The target is a thioredoxin domain-containing protein from Bacillaceae.

Target sequence: MKEISQDEIFLILNKNHTGLIYLYTPLCGTCQTASKILSVLEELLHVPIAQANLNYAPDLAINLSIESVPCLLIVIDGQIIEKLYAFHSVPYLYEKLNQWFDTKKVR

Starting minibinder: NSEEEFNEARRGVLEMAELLLERYEISERKSREMMRRVYRKAYRRFRRVLEEGLDDRLYDTALDILLEFIEDIKEDIRANQ

Computed backbone of the complex, before any changes:
Amino acid sequence: MKEISQDEIFLILNKNHTGLIYLYTPLCGTCQTASKILSVLEELLHVPIAQANLNYAPDLAINLSIESVPCLLIVIDGQIIEKLYAFHSVPYLYEKLNQWFDTKKVR
Amino acid sequence: NSEEEFNEARRGVLEMAELLLERYEISERKSREMMRRVYRKAYRRFRRVLEEGLDDRLYDTALDILLEFIEDIKEDIRANQ
């Protein structure tokens, strides 16, 4: 997953881009497993997932009302349509994300 | 119970492995070869995890198998280009 900054996240929103943004911190005990789940999903969906360290994005937590990490932001046309905090399994997230991204014709 | 978890974890890996092969458009013949290998790997690894009483590591083991399988797919693609 590609590391991006707070400024890059705000650019995604302001430019009406579509994408997936994973928020984490280095001291997050469950973020290692979440990262593995998302790495598999990136390959299944053929959609890049960007990641950002929330400790280096102090305005992000407040402006986007981020309650905890790990967190996956689903962004469609610059709008956060969903904030996912539950990383139960690859099949669970695949079904939730597939409805938004499977029709992208990633080939 | 652990036997149900074993079967669910194994099915989950095999189902996702098939989807990965479809997403990368791997030929049917090569897909059968790669599915046989991941089937055997998953069976042996999940059996060992449960025999060691490490049921909470089943999902992490499944993720490792899938990440390895993704690398195997990418190696196959590179070898054929």
């Amino acid at each position: 997953m590609k590391e991006i900054s707070q400024d890059e996240i705000f650019l995604i929103l302001n430019k009406n881009h579509t994408g997936l943004i994973y928020l984490y911190t280095p001291l997050c005990g469950t973020c290692q497993t979440a990262s593995k789940i998302l790495s598999v999903l990136e390959e299944l969906l053929h959609v890049p997932i960007a990641q950002a360290n929330l400790n280096y994005a102090p305005d992000l937590a407040i402006n986007l009302s981020i309650e905890s990490v790990p967190c996956l932001l689903i962004v469609i046309d610059g709008q956060i349509i969903e904030k996912l905090y539950a990383f139960h399994s690859v099949p669970y997230l695949y079904e939730k994300l597939n409805q938004w991204f499977d029709t992208k014709k990633v080939r | 119970n652990s036997e149900e978890e074993f079967n669910e974890a194994r099915r989950g890996v095999l189902e996702m492995a098939e989807l990965l092969l479809e997403r990368y458009e791997i030929s049917e013949r090569k897909s059968r070869e790669m599915m046989r290998r991941v089937y055997r790997k998953a069976y042996r690894r999940f059996r060992r995890v449960l025999e060691e009483g490490l049921d909470d590591r089943l999902y992490d083991t499944a993720l490792d198998i899938l990440l390895e399988f993704i690398e195997d797919i990418k190696e196959d693609i590179r070898a054929n280009q």

All structures and binding outcomes here are computed, not measured.

The first mutant carries L66F, and the modelled interface deteriorates. Leu66, on the binder's third helix, rests against the target's Val40. Phenylalanine keeps that contact and also reaches Val90, but its broad, rigid ring may fit the space less well. The starting design remains the parent, the base for the next mutant.

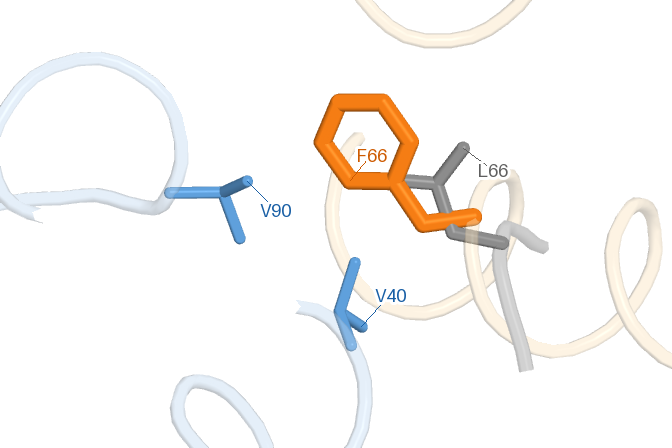
L66F beside Val40 and Val90, with the old side chain in gray, the new one in orange and target residues in blue. Only one of the repeated predictions is pictured each time, with dashes for its possible hydrogen bonds; the text counts only contacts that most of the models share.

With I70L, the modelled interface holds steady. Ile70, a turn further along that helix, touches the target's Val40 and Glu43, whereas leucine reaches only Glu43. Binder Leu20 also loses Glu43, and binder Leu66 loses Val40. These losses carry no clear cost, but without a gain the parent stays.

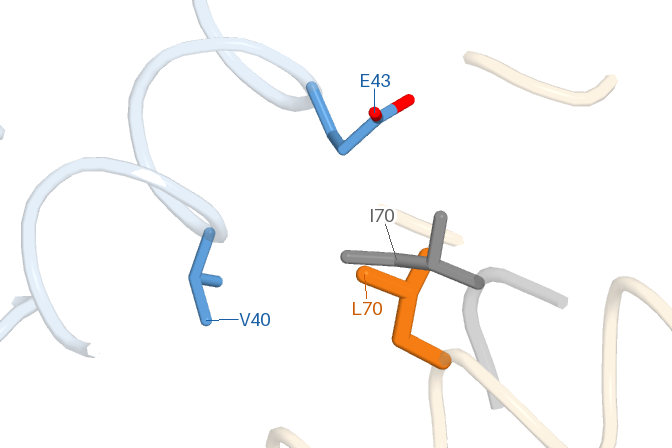
I70L with the target's Val40 and Glu43.

L20N+Y24F+L63M makes the modelled interface deteriorate sharply. In the parent, Leu20 lies against target Glu43 and Leu44, Tyr24 hydrogen-bonds to Glu43 and touches His46, and Leu63 meets Lys36 and Ile37. The mutant cannot be placed reliably on the target. Losing a hydrophobic side chain and the tyrosine hydroxyl could both matter, though no mutation can be singled out.

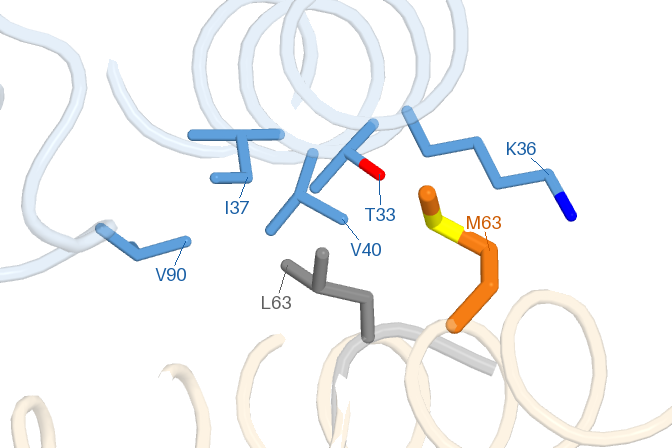
L63M among target residues Thr33, Lys36, Ile37, Val40 and Val90.

Next comes G12M, and the modelled interface improves. Gly12, in the binder's first helix, has no stable contact with the target, while methionine reaches the target's Pro91. A flexible, nonpolar side chain suits the proline ring, and replacing glycine may also steady the helix. This mutant becomes the parent.

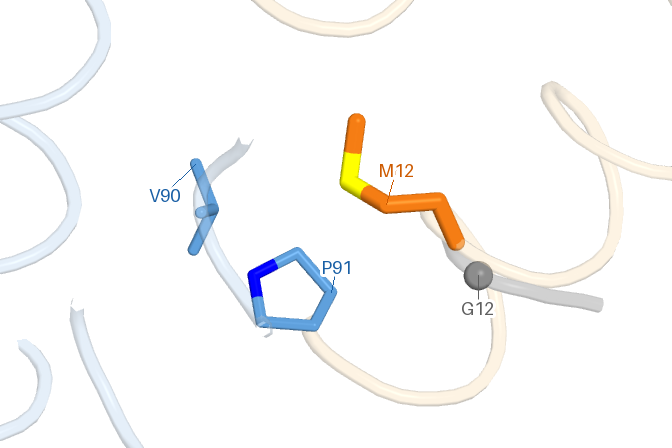
G12M near the target's Val90 and Pro91.

E8G leaves the modelled interface about the same. Neither glutamate nor glycine at this first-helix position engages the target consistently, which may explain the indifference. The parent keeps Glu8.

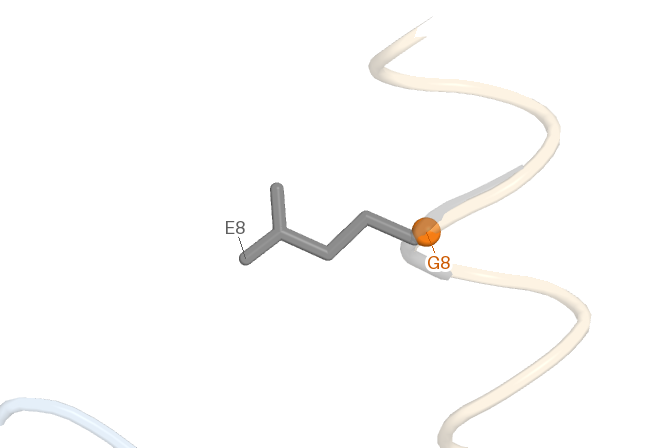
E8G, with no target residue near enough to draw.

The mutations R23Q+S31A+D60N cause the modelled interface to deteriorate. Binder Gln23 preserves arginine's contacts with target Leu44 and His46, and position 31, in the second helix, stays out of contact. However, binder Asp60's salt bridge to target Lys36 becomes a neutral hydrogen bond, and binder Tyr24 slips off His46. Either loss might contribute.

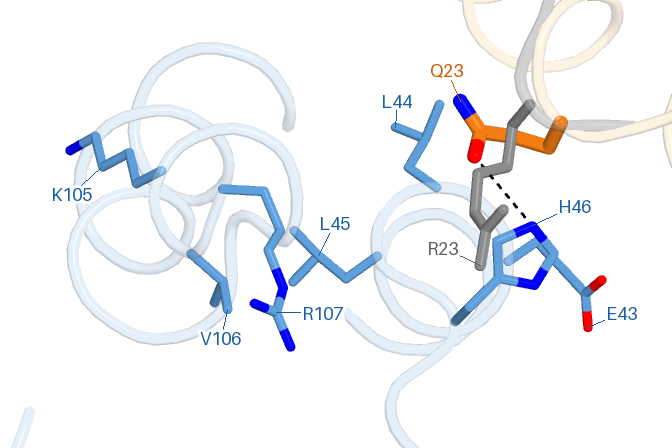
R23Q with target residues including Glu43, Leu44, Leu45 and His46.

For R23K+Y24V+L67I, the modelled interface deteriorates. Binder Lys23 bonds to the backbone of target Leu44 and still touches His46, but loses arginine's hydrogen bond to it. Val24 gives up tyrosine's hold on target Glu43 and His46, and Ile67 keeps Lys36 while losing Ser39 and Val40. The two beta-branched replacements probably lack the reach or shape needed here.

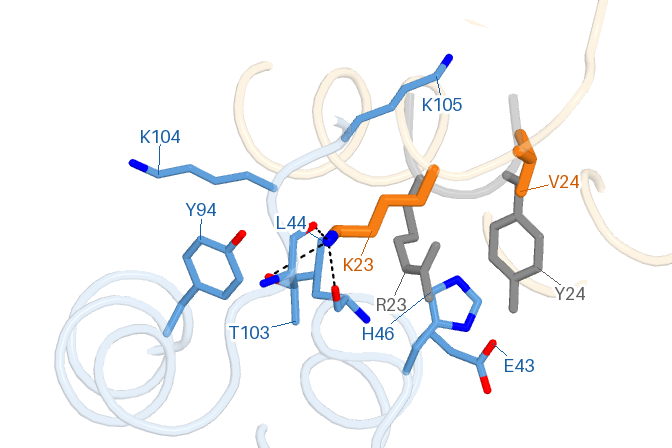
R23K+Y24V with nearby target residues, including Glu43, Leu44 and His46.

Under L66I, the modelled interface deteriorates. Isoleucine touches target Val40 just as leucine does, but binder Met12 loses target Pro91 and binder Ile70 loses Val40. Moving the branch closer to the backbone may shift how the helices sit, so the effect spreads beyond the mutation.

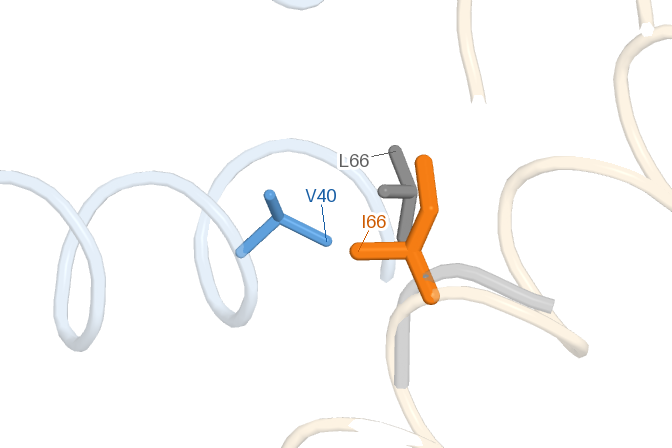
L66I next to the target's Val40.

After K74H, the modelled interface is essentially unchanged. The salt bridge from Lys74, late in the binder's third helix, to target Glu43 gives way to a hydrogen bond from histidine. A polar partner seems sufficient here, though the parent retains lysine.

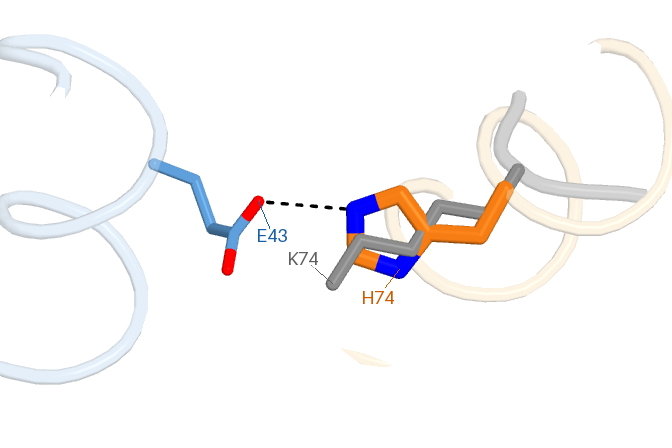
K74H and the target's Glu43.

With Y59Q, the modelled interface improves. In the parent's third helix, Tyr59 leans on target Ile37 and Ser89 and hydrogen-bonds to the backbone of Val90. Glutamine only grazes Thr33, His88 and Ser89, so the contacts do not explain the gain; perhaps the bulky ring is awkward to accommodate. Gln59 joins Met12 in the parent.

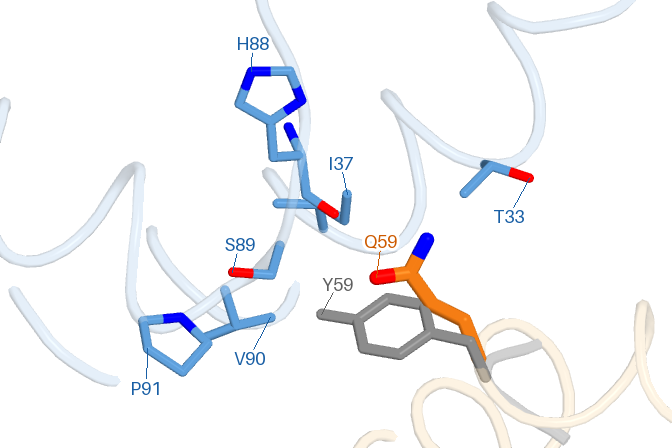
Y59Q among target residues Thr33, Ile37, His88, Ser89, Val90 and Pro91.

R23H+D64N+L67M follows, and the modelled interface deteriorates badly. Binder His23 holds on to target His46 but loses arginine's links to the Leu45 backbone and Thr103. Asn64 offers target Lys36 a hydrogen bond in place of a salt bridge, and Met67 keeps Lys36 but leaves Ser39 and Val40. The damage may be cumulative, since both binding helices give something up.

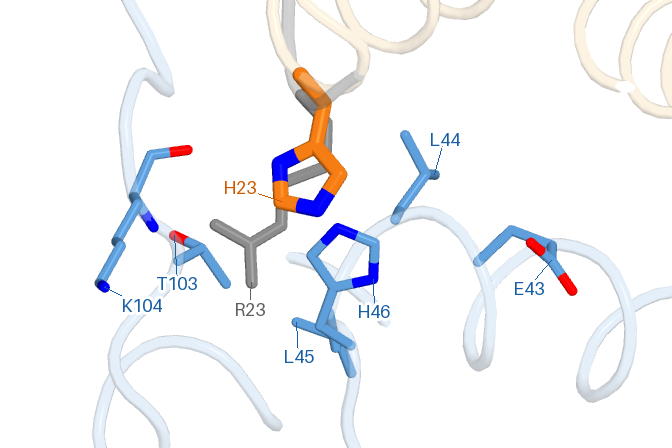
R23H with target residues including Leu44, Leu45, His46 and Thr103.

When the binder takes Q59R+L63I+L67R, the modelled interface deteriorates severely. No dependable bound arrangement emerges, so the new contacts are unknown. The parent's Leu63 and Leu67 cover target Lys36, Ile37, Ser39 and Val40, with Gln59 at the fringe. Added positive charge could be unwelcome near a lysine and nonpolar side chains, and isoleucine may disturb the fit.

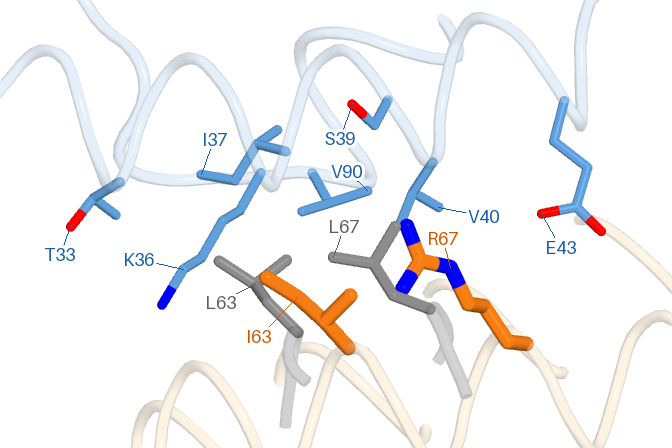
L63I+L67R with target residues including Lys36, Ile37, Ser39 and Val40.

In the L20E+D60Y+L67F mutant, the modelled interface deteriorates steeply, and the binder's position becomes uncertain. Glu20 puts an acid where leucine meets target Glu43 and Leu44, Tyr60 cannot form aspartate's salt bridge to target Lys36, and Phe67 may crowd target Val40. Each is a plausible cause, but their effects cannot be separated.

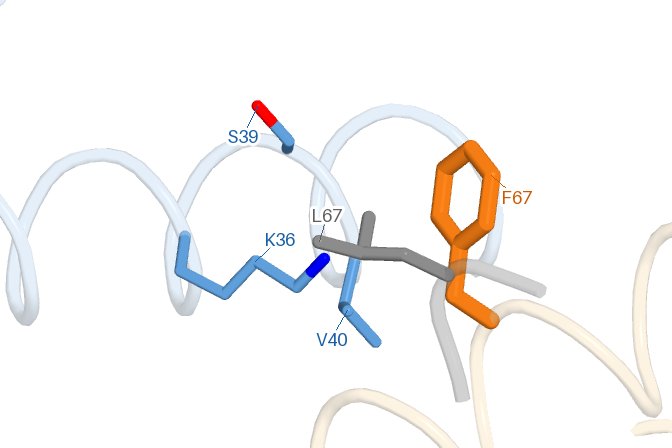
L67F beside the target's Lys36, Ser39 and Val40.

A9Q+S27P+L50V improves the modelled interface. These binder positions lie in the first helix, a loop and the second helix, respectively, and none has a lasting target contact before or after. Contacts therefore offer no explanation, although a change in the binder's own shape or rigidity is possible. All three mutations pass into the parent.

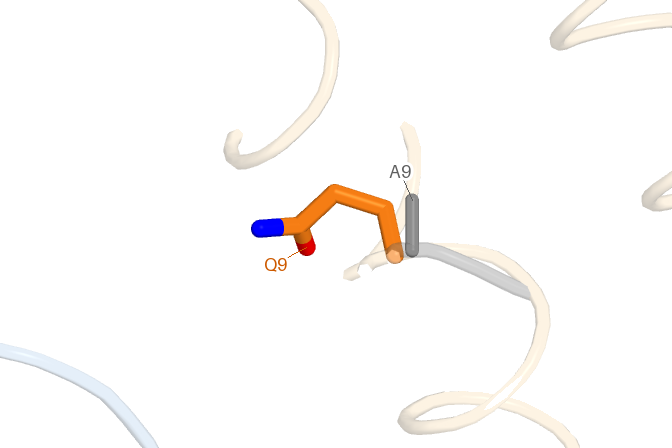
A9Q, with no target residue within drawing range.

With R23H+D60S+L63M, the modelled interface deteriorates greatly. Binder His23 retains only target His46, giving up Thr103 and the backbone bonds to Leu44 and Leu45, while binder Leu20 loses target Glu43. The third helix actually gains contacts: Ser60 bonds to target Lys36, which aspartate only brushes in this parent, Met63 adds Val90, and Gln59 engages Thr33 and His88. These apparently cannot offset the losses along the first helix.

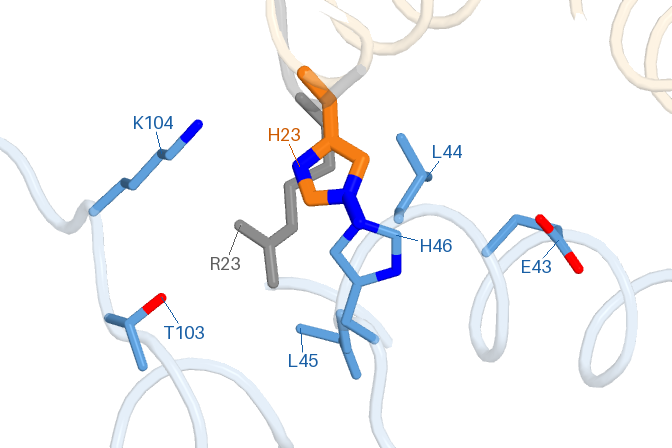
R23H alongside target Glu43, Leu44, Leu45, His46, Thr103 and Lys104.

L54R makes no appreciable difference to the modelled interface. The position lies in a binder loop where neither leucine nor arginine finds a steady partner on the target. Leu54 stays.

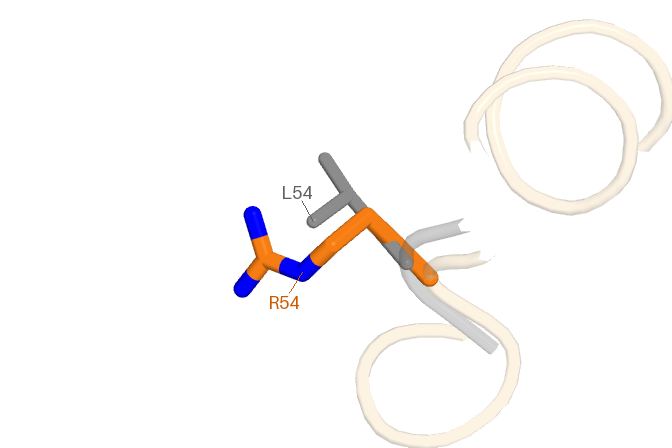
L54R, with no target residue close enough to show.

On introducing L20P, the modelled interface deteriorates drastically. Binder Leu20 normally nestles against target Glu43 and Leu44, and the mutant has no trustworthy placement. Proline removes that nonpolar reach and lacks the backbone hydrogen a helix needs, so it probably also distorts the stretch carrying the binder's Arg23 and Tyr24.

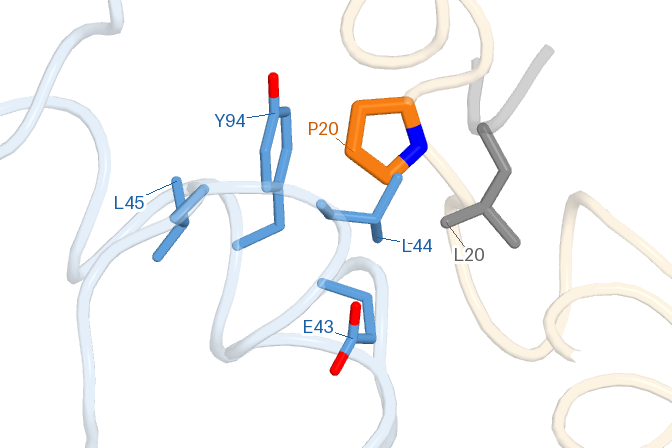
L20P laid onto the parent's pose, with target Glu43, Leu44, Leu45 and Tyr94.

L67E brings a large deterioration in the modelled interface. Binder Leu67 sits against target Lys36, Ser39 and Val40, whereas glutamate only skims them. An acid might look like a good partner for the lysine, but this spot appears to depend on nonpolar packing.

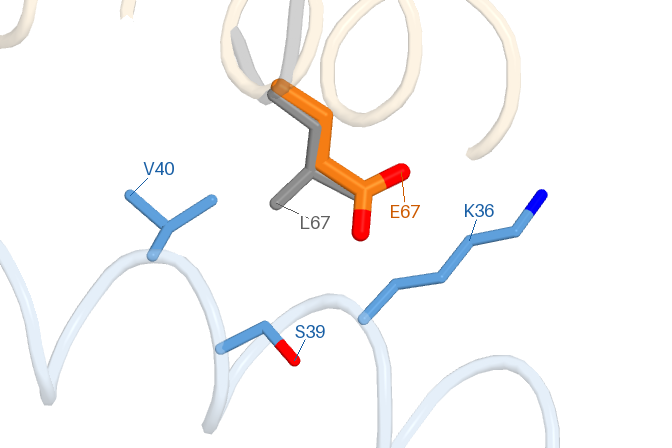
L67E with the target's Lys36, Ser39 and Val40.

The best design overall carries A9Q+G12M+S27P+L50V+Y59Q. Its interface is confidently predicted and greatly improved over the starting model.

Final sequence: NSEEEFNEQRRMVLEMAELLLERYEIPERKSREMMRRVYRKAYRRFRRVVEEGLDDRLQDTALDILLEFIEDIKEDIRANQ

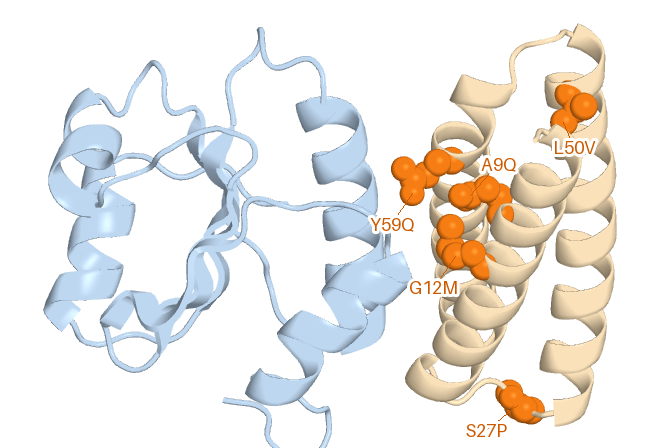
The final complex, with the target in pale blue, the binder in pale orange and side chains that differ from the start as orange spheres.

Against this target, the predictions favor a nonpolar face built from the binder's first and third helices. Binder Leu63, Leu66, Leu67 and Ile70 cover the target helix around Lys36, Ile37 and Val40, while binder Leu20 meets Glu43 and Leu44. The binder's Met16 and Met12 extend that face to the target's Val90 and Pro91. Shape matters: position 66 prefers leucine to isoleucine or phenylalanine, while position 70 accepts either leucine or isoleucine.

Around this core, the favored binder has polar partners: Arg23 for the target backbone at Leu44 and Leu45, Tyr24 for Glu43 and His46, Asp64 for Lys36, and lysine or histidine at 74 for Glu43. The case for Arg23, Tyr24, Leu63 and Asp64 is less direct, since they change only alongside other residues. The predictions also prefer glutamine to tyrosine at binder position 59, and favor Gln9, Pro27 and Val50 as a set. They argue against proline at 20, charge at 67, and adding bulk simply to touch more of the target.